Substitutions in an antibody Fv against an SCP2 sterol-binding domain

The target is an SCP2 sterol-binding domain-containing protein from an Actinomycetes bacterium: MFVAESAREFFEELPGRIDPGRTRGTTASYRFDVDGAGSWRVELDNGDVRVSESESAAAADCVIQASEDTFMKIVRGEQNPATAYMLGKVKAKGDTGLALRLRDLFA

The starting Fv has a heavy chain (HC) and a light chain (LC): VH: EVKLVESGGGLVQPGGSLRLACATSGFTFSNSLMSWVRQPPGKALEWLGFIVINDGEVTTEYSASVKGRFTISRDNSQSSLYLQMNTLRAEDSATYYCAREDGELGPFLEYWGQGTLVTVSA VL: DIVMTQSPSSLAVSAGEKVTMNCKSSQSLYNSLFGMPFLAWYQQKPGQSPKLLIYWADRRASGVPDRFTGSGSGTDFALTISSVQAEDLAVYYCKQVTIKSTFGGGTKLEIK

Modelled complex:
């Protein structure tokens, strides 16, 4: 398990860290708007994972928005994402039923 | 082990004020969501509010029944949570509990103190 | 505010019997972001503080015996005890979790 120091580092290393078995059966696109750091697109295609830097207007099935500090705490396991959402620290739109699948990606 | 201990309960007249404390130990106090819950004798539990501190940013929320009269605060140097109760009424008589989320389960109250009794006598 | 209604208000059963108690919310607790309801069940034994029993509507908290099962979705939730034991004497509360949480009125379980 790697410990990223920034959102950019996290997304740069993500394709090499994701277990293809965890993404089998899923075809979805996510956009992460990490305030203060940038936007990234994660595309899942039945075991294939592509991550790229994205423009904030680019379409995706699910769009997740958080500050870099909140994002990094969630990634590190220091902040529960359901609690962060309840507090308004994480915002999501689109097919938000996909958001729980994100925990499998970051494990 | 995680431990929460409430104190400061007692008798108070209507219109009075009282400050409850919740001493905590056995966990990292910062970034946890903590709540106050009360229970009038023989009645149901009532959620009162929460406080959470994320990176120095304080978020609180209160039930309508106590908003404007009660204030939740915390002192990280003493690992303590407080409930300041002002303009007390007879219906505020209850056992008051502090409680804390586990952090891994979500915003569910895993840890509870033993409670402290507040009696507001007319 | 979301109103949580529990039924029945009380019941008495013999040890070993199966019990189901219900919790109904005034608004759907469906959460499209997580796919699981923000709903918990708490057990409060006489003279004791409440104890988390079930979270996310159907997940048992640490140390909770298998006889306790949570179920339901939307507005209708249930707690089932498959074989009631003497130590299950308690009041059971459901609670929805939003920025302004609310408890139900409780169901008192007695053992004959």
């Amino acid at each position: 398990m790697f410990v990223a120091e920034s959102a950019r580092e996290f997304f740069e290393e993500l394709p090499g860290r994701i277990d293809p078995g965890r993404t089998r059966g899923t075809t979805a696109s996510y956009r992460f708007d990490v305030d203060g750091a940038g936007s990234w697109r994660v595309e899942l295609d039945n075991g294939d994972v592509r991550v790229s830097e994205s423009e904030s207007a680019a379409a995706a099935d699910c769009v997740i928005q958080a500050s870099e500090d909140t994002f990094m705490k969630i990634v590190r396991g220091e902040q529960n994402p359901a609690t962060a959402y309840m507090l308004g620290k994480v915002k999501a739109k689109g097919d938000t039923g996909l958001a729980l699948r994100l925990r499998d990606l970051f494990a | 082990e995680v431990k929460l201990v409430e104190s400061g309960g007692g008798l108070v007249q209507p219109g009075g004020s009282l400050r409850l404390a919740c001493a905590t130990s056995g966990f990292t106090f910062s970034n946890s969501l903590m709540s106050w819950v009360r229970q009038p004798p023989g009645k149901a539990l009532e959620w009162l509010g929460f406080i959470v501190i994320n990176d120095g940013e304080v978020t609180t929320e209160y039930s309508a029944s106590v908003k404007g009269r009660f204030t939740i605060s915390r002192d990280n140097s003493q690992s303590s949570l407080y409930l300041q109760m002002n303009t007390l009424r007879a219906e505020d008589s209850a056992t008051y509990y502090c409680a804390r989320e586990d952090g891994e389960l979500g915003p569910f109250l895993e840890y509870w103190g033993q409670g402290t009794l507040v009696t507001v006598s007319a | 505010d979301i109103v949580m209604t529990q039924s029945p208000s009380s019941l008495a059963v013999s040890a070993g019997e199966k019990v189901t108690m219900n919790c109904k919310s005034s608004q759907s607790l469906y959460n499209s972001l997580f796919g699981m309801p923000f709903l918990a069940w708490y057990q409060q034994k006489p003279g004791q503080s409440p104890k988390l029993l079930i979270y996310w509507a159907d997940r048992r908290a640490s140390g909770v015996p298998d006889r306790f099962t949570g179920s339901g979705s939307g507005t209708d939730f249930a707690l089932t005890i498959s074989s009631v034991q003497a130590e299950d004497l308690a009041v059971y509360y459901c609670k929805q979790v939003t920025i302004k949480s609310t408890f139900g009125g409780g169901t008192k379980l007695e053992i004959k």

Each chain is numbered sequentially, without an antibody numbering scheme. All structures and binding outcomes here are computed predictions, not measurements.

The site centres on the target's largely hydrophobic P81–L87 helix. The polar G77–N80 loop and K73 lie to one side, and A92, T96, L100 and R103 to the other. Each variant is compared with the parent sequence, the best design up to that point.

What do HC T59S and LC L33I do?

Result: The variant ranks level with the parent sequence, and neither substitution is kept. In CDR-H2, serine gives up threonine's faint contact with target L87 and K89. In CDR-L1, isoleucine rests against target Y85, A92 and A99 just as leucine does, suggesting that this patch accepts either shape.

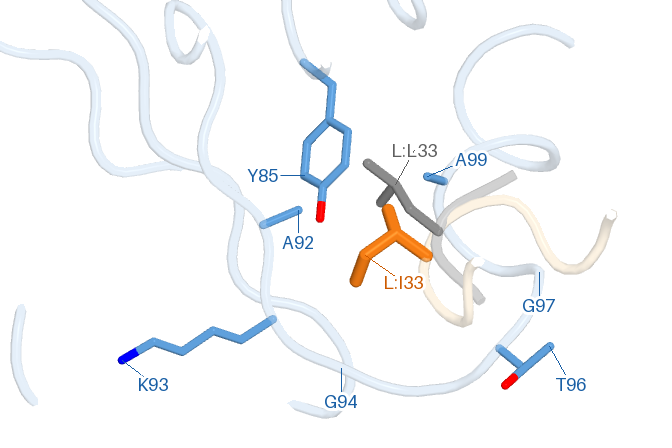
LC L33I near target Y85, A92 and A99, with the old side chain gray, the new one orange and target residues blue. Each close-up shows one of several predicted models, with close polar atoms joined by dashes; the text follows the consensus of the predictions, so the two can differ.

How does HC N31Y fare with HC E57K?

Result: Predicted affinity is essentially unchanged, so the parent sequence stays. In CDR-H1, asparagine only grazes target K73, while the larger tyrosine lies against K73 and E78. In CDR-H2, lysine loses glutamate's weak contact with target K89, as might be expected of two positive charges.

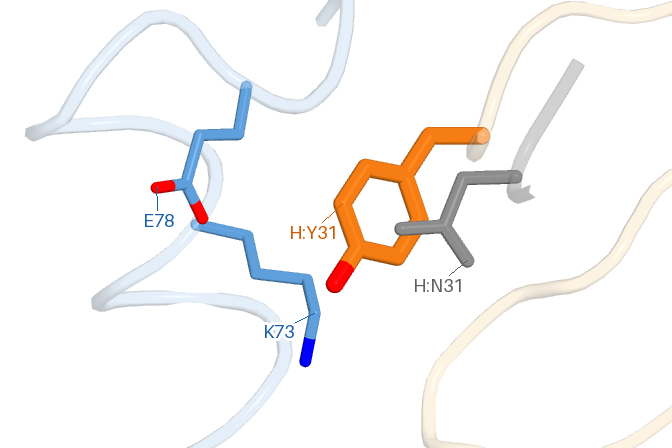
HC N31Y beside target K73 and E78.

What about HC E57S with LC I99L?

Result: The two designs score about the same, and the pair is set aside. Serine also loses the light touch on target K89. In CDR-L3, leucine settles against target M86 and L87, where isoleucine just reaches M86, but LC F38 loses its contact with target A82.

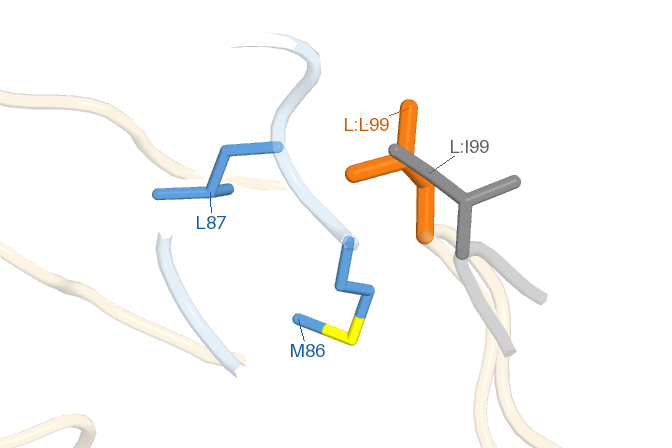
LC I99L beside target M86 and L87.

What follows from HC G103E and LC T98V?

Result: This variant is inferior by the score and is dropped. In the parent sequence, the backbone of HC G103 in CDR-H3 hydrogen-bonds to target N80, and LC T98 in CDR-L3 brushes target M86. The variant cannot be placed reliably, so its contacts are unknown. Glutamate might crowd the target loop or repel its E78.

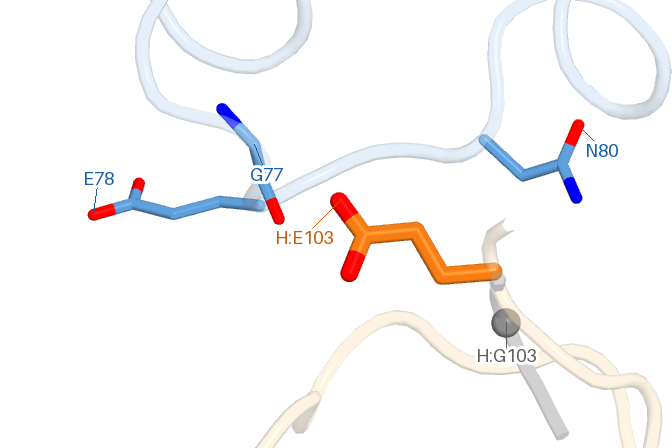
HC G103E near target G77, E78 and N80.

How do LC N31Y and LC S32N compare with the parent sequence?

Result: They rank lower and are discarded. Before the change, LC N31 skims target Y85, and the backbone of LC S32 hydrogen-bonds to target T96. The variant's binding position is uncertain, so the effect on these CDR-L1 contacts cannot be read.

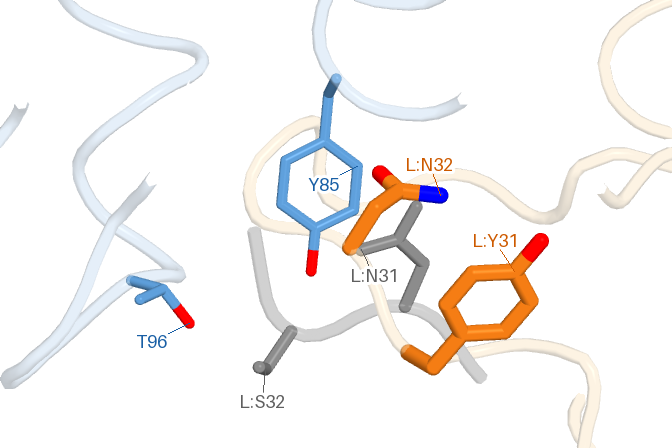
LC N31Y and S32N laid onto the earlier design's pose, near target Y85 and T96.

What happens when HC N54M joins LC L33I and LC I99L?

Result: The variant is expected to be a stronger binder and becomes the parent sequence. In CDR-H2, asparagine's hydrogen bond to target Q79 gives way to a methionine nestled among target Q79, T83, A84, L87 and K89. Its long, flexible, nonpolar side chain seems well suited to this surface. Next door, HC D55 gains hydrogen bonds to target S67 and T70.

LC I33 keeps target Y85 and trades A92 and A99 for T96, including a backbone hydrogen bond, while LC L99 sits more firmly on target M86. Both LC substitutions appeared earlier in neutral pairs, making methionine the likeliest contributor, though it is not tested alone.

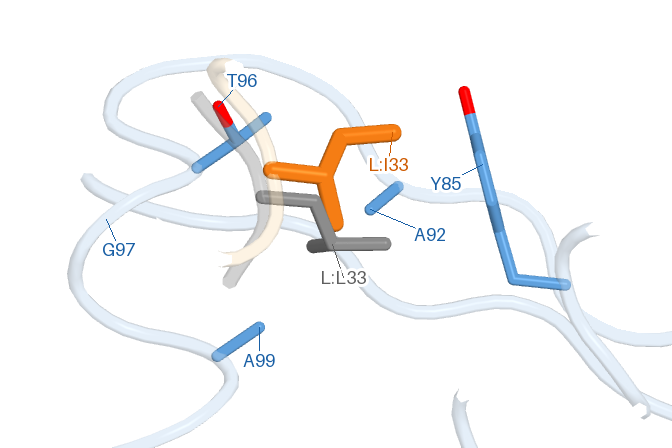
LC L33I near target Y85, A92, T96 and A99.

What is the effect of HC T28D with HC E104R?

Result: Predicted affinity is higher, and both are carried forward. In CDR-H3, glutamate's salt bridge to target R103 is lost. Arginine instead hydrogen-bonds to the backbone of target R76 and lies against G77, plausibly because its long side chain can reach a backbone carbonyl. In CDR-H1, threonine has no stable contact, and aspartate sits near the like charge of target E78. That hardly looks helpful, so arginine is the more probable source of the gain.

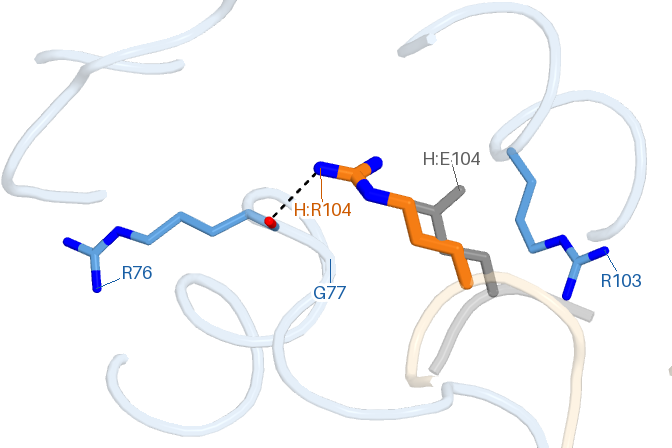
HC E104R with target R76, G77 and R103.

How do HC E101V, LC I33V and LC F34L perform together?

Result: The variant scores far below the parent sequence and is not kept. In CDR-H3, valine cannot make glutamate's hydrogen bond to target T83. LC V33 retains isoleucine's contacts with target Y85, A92 and T96. The ring of LC F34 spans target P81, A82, Y85 and L100, but leucine reaches only A82. The lost hydrogen bond, the lost aromatic surface or both could explain the drop.

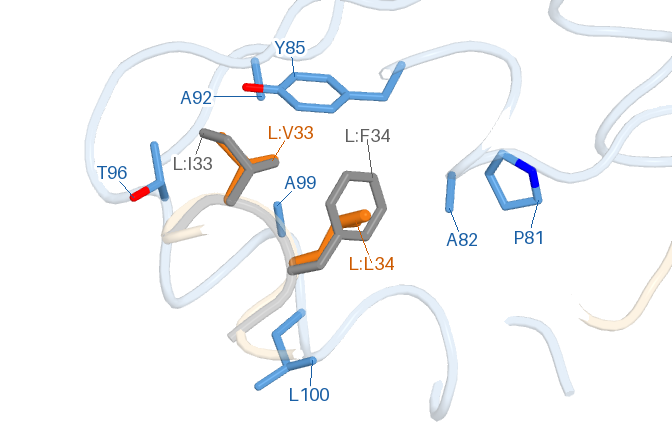
LC I33V and F34L near target P81, A82, Y85, A92, T96 and L100.

What comes of HC I53L, HC D55I and LC F38Y?

Result: A much weaker binder is predicted, so the parent sequence stands. In CDR-H2, leucine loses isoleucine's marginal contact with target Q79. HC I55 leans on target K73 and escapes the like charge of D69, but forfeits aspartate's hydrogen bonds to S67 and T70. In CDR-L1, tyrosine keeps phenylalanine's contact with target M86 and now hydrogen-bonds to the A82 backbone. Removing aspartate's polar bonds is a plausible cause, though any of the three may contribute.

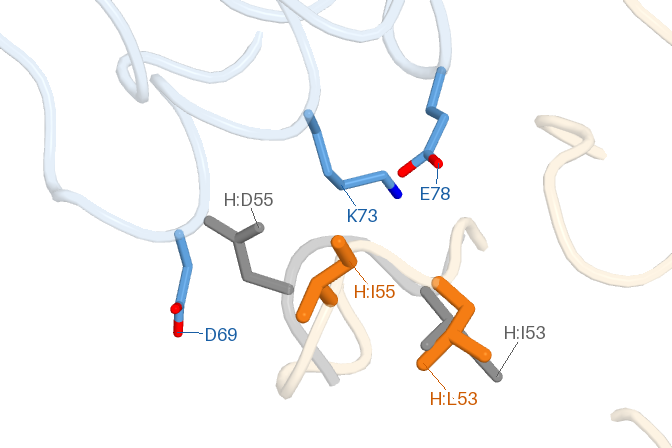
HC D55I and I53L, with the old binder laid onto the new pose, near target D69, K73 and E78.

Where does HC T59S rank when paired with HC E110D?

Result: It ranks higher, and both substitutions enter the parent sequence. Serine touches target L87 as threonine does, and neither acid at HC 110 in CDR-H3 has a lasting target contact. Elsewhere, HC N31 gains contact with target E78 and Q79, and the HC I53 backbone hydrogen-bonds to Q79. The substituted residues' own contacts do not explain the gain, which may reflect a shift in the loops.

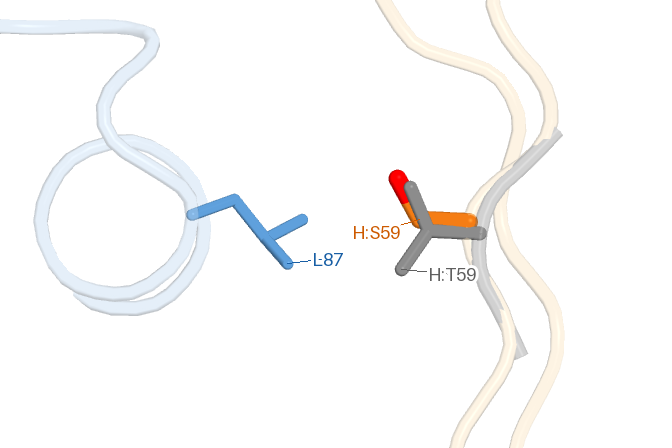
HC T59S beside target L87.

What do HC N31R and HC L33G do in CDR-H1?

Result: Predicted affinity is lower, and neither is retained. Asparagine fits against target K73, E78 and Q79, hydrogen-bonding to K73 and, through the backbone, to Q79. Arginine exchanges these for a salt bridge to E78 and an approach to the positive R76. Glycine removes leucine's slight contact with target T83, and the HC I53 bond to Q79 also disappears. The salt bridge apparently does not offset these changes.

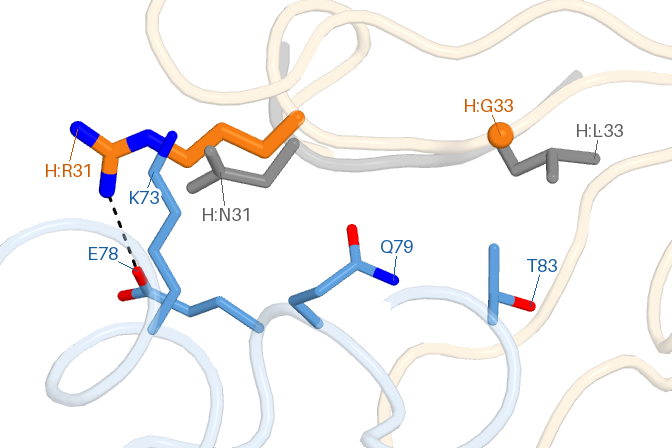
HC N31R and L33G near target K73, E78, Q79 and T83.

What about HC G106P with LC N31I?

Result: The ranking hardly moves, and the parent sequence is unchanged. In CDR-H3, proline, which has no amide hydrogen, loses glycine's backbone hydrogen bond to target N80. LC I31 covers target Y85 and M86, where asparagine only skims Y85, but HC P107 and LC F38 lose M86. Gains and losses may cancel.

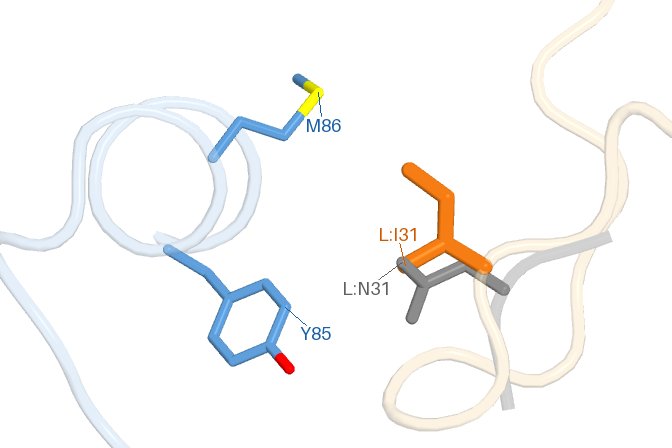
LC N31I beside target Y85 and M86.

How does HC E101A fare with HC G103Q?

Result: The variant is far inferior by the score and is dropped. Alanine loses glutamate's hydrogen bond to target T83. Glutamine replaces glycine's loose contact along the target's G77–P81 stretch with hydrogen bonds to Q79 and the N80 backbone, while HC N31 loses packing against target K73 and E78. Both variants lacking HC E101 fall sharply, suggesting that its bond matters, though neither isolates it.

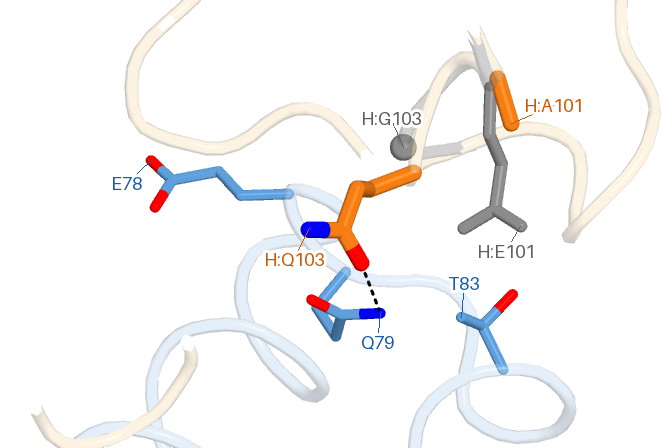
HC G103Q and E101A, with the old binder laid onto the new pose, near target E78, Q79 and T83.

What is the effect of HC G103S with LC S32I?

Result: The variant scores on a par with the parent sequence and is not adopted. HC S103 firms up glycine's loose contact, hydrogen-bonding to the backbone of target G77 and resting against E78 and Q79. LC I32, like serine, only grazes the region around target T96. A small side chain seems tolerated at HC 103, whereas the variants carrying glutamate or glutamine rank lower.

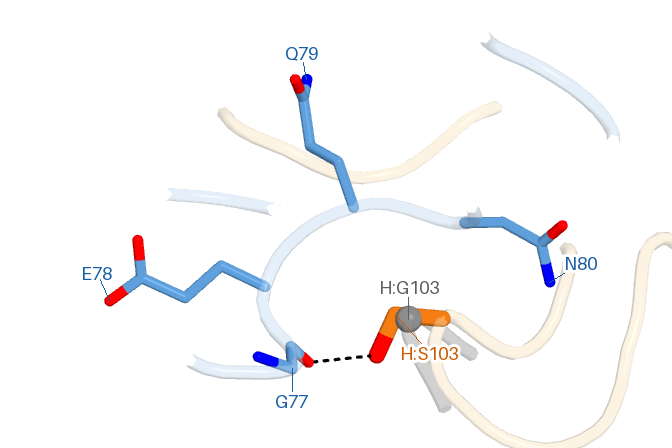
HC G103S near target G77, E78, Q79 and N80.

Which design is best overall?

It carries HC T28D, N54M, T59S, E104R and E110D with LC L33I and I99L, and ranks far above the start, with a confidently predicted interface: VH: EVKLVESGGGLVQPGGSLRLACATSGFDFSNSLMSWVRQPPGKALEWLGFIVIMDGEVSTEYSASVKGRFTISRDNSQSSLYLQMNTLRAEDSATYYCAREDGRLGPFLDYWGQGTLVTVSA VL: DIVMTQSPSSLAVSAGEKVTMNCKSSQSLYNSIFGMPFLAWYQQKPGQSPKLLIYWADRRASGVPDRFTGSGSGTDFALTISSVQAEDLAVYYCKQVTLKSTFGGGTKLEIK

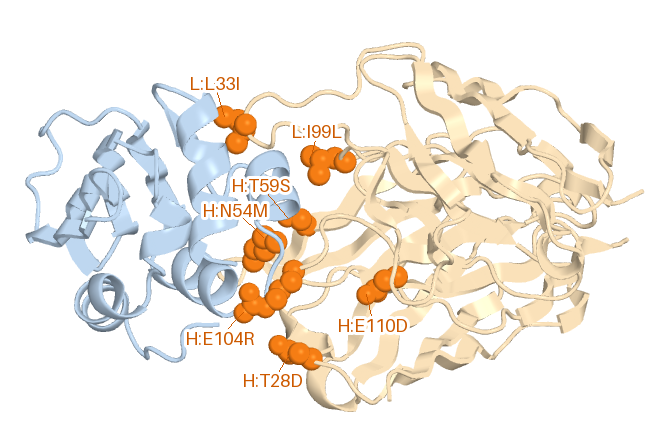
The whole final complex, with the target pale blue, the binder pale orange and side chains that differ from the start as orange spheres.

What does this target want from a binder?

The predictions favor nonpolar cover along the target's P81–L87 helix: methionine at HC 54, proline at HC 107, phenylalanine at LC 34 and 38, and leucine or isoleucine at LC 33 and 99. Around it they favor hydrogen bonds, from HC E101 to target T83, HC D55 to S67 and T70, HC N31 to K73 and Q79, and HC R104 to the R76 backbone. Glycine or serine suits HC 103.

They argue against nonpolar replacements for HC E101 or D55, shrinking LC F34, long side chains at HC 103, and enlarging LC 31 and 32 to tyrosine and asparagine together. These cautions are inferred from combined substitutions. An added contact or salt bridge does not by itself ensure higher predicted affinity.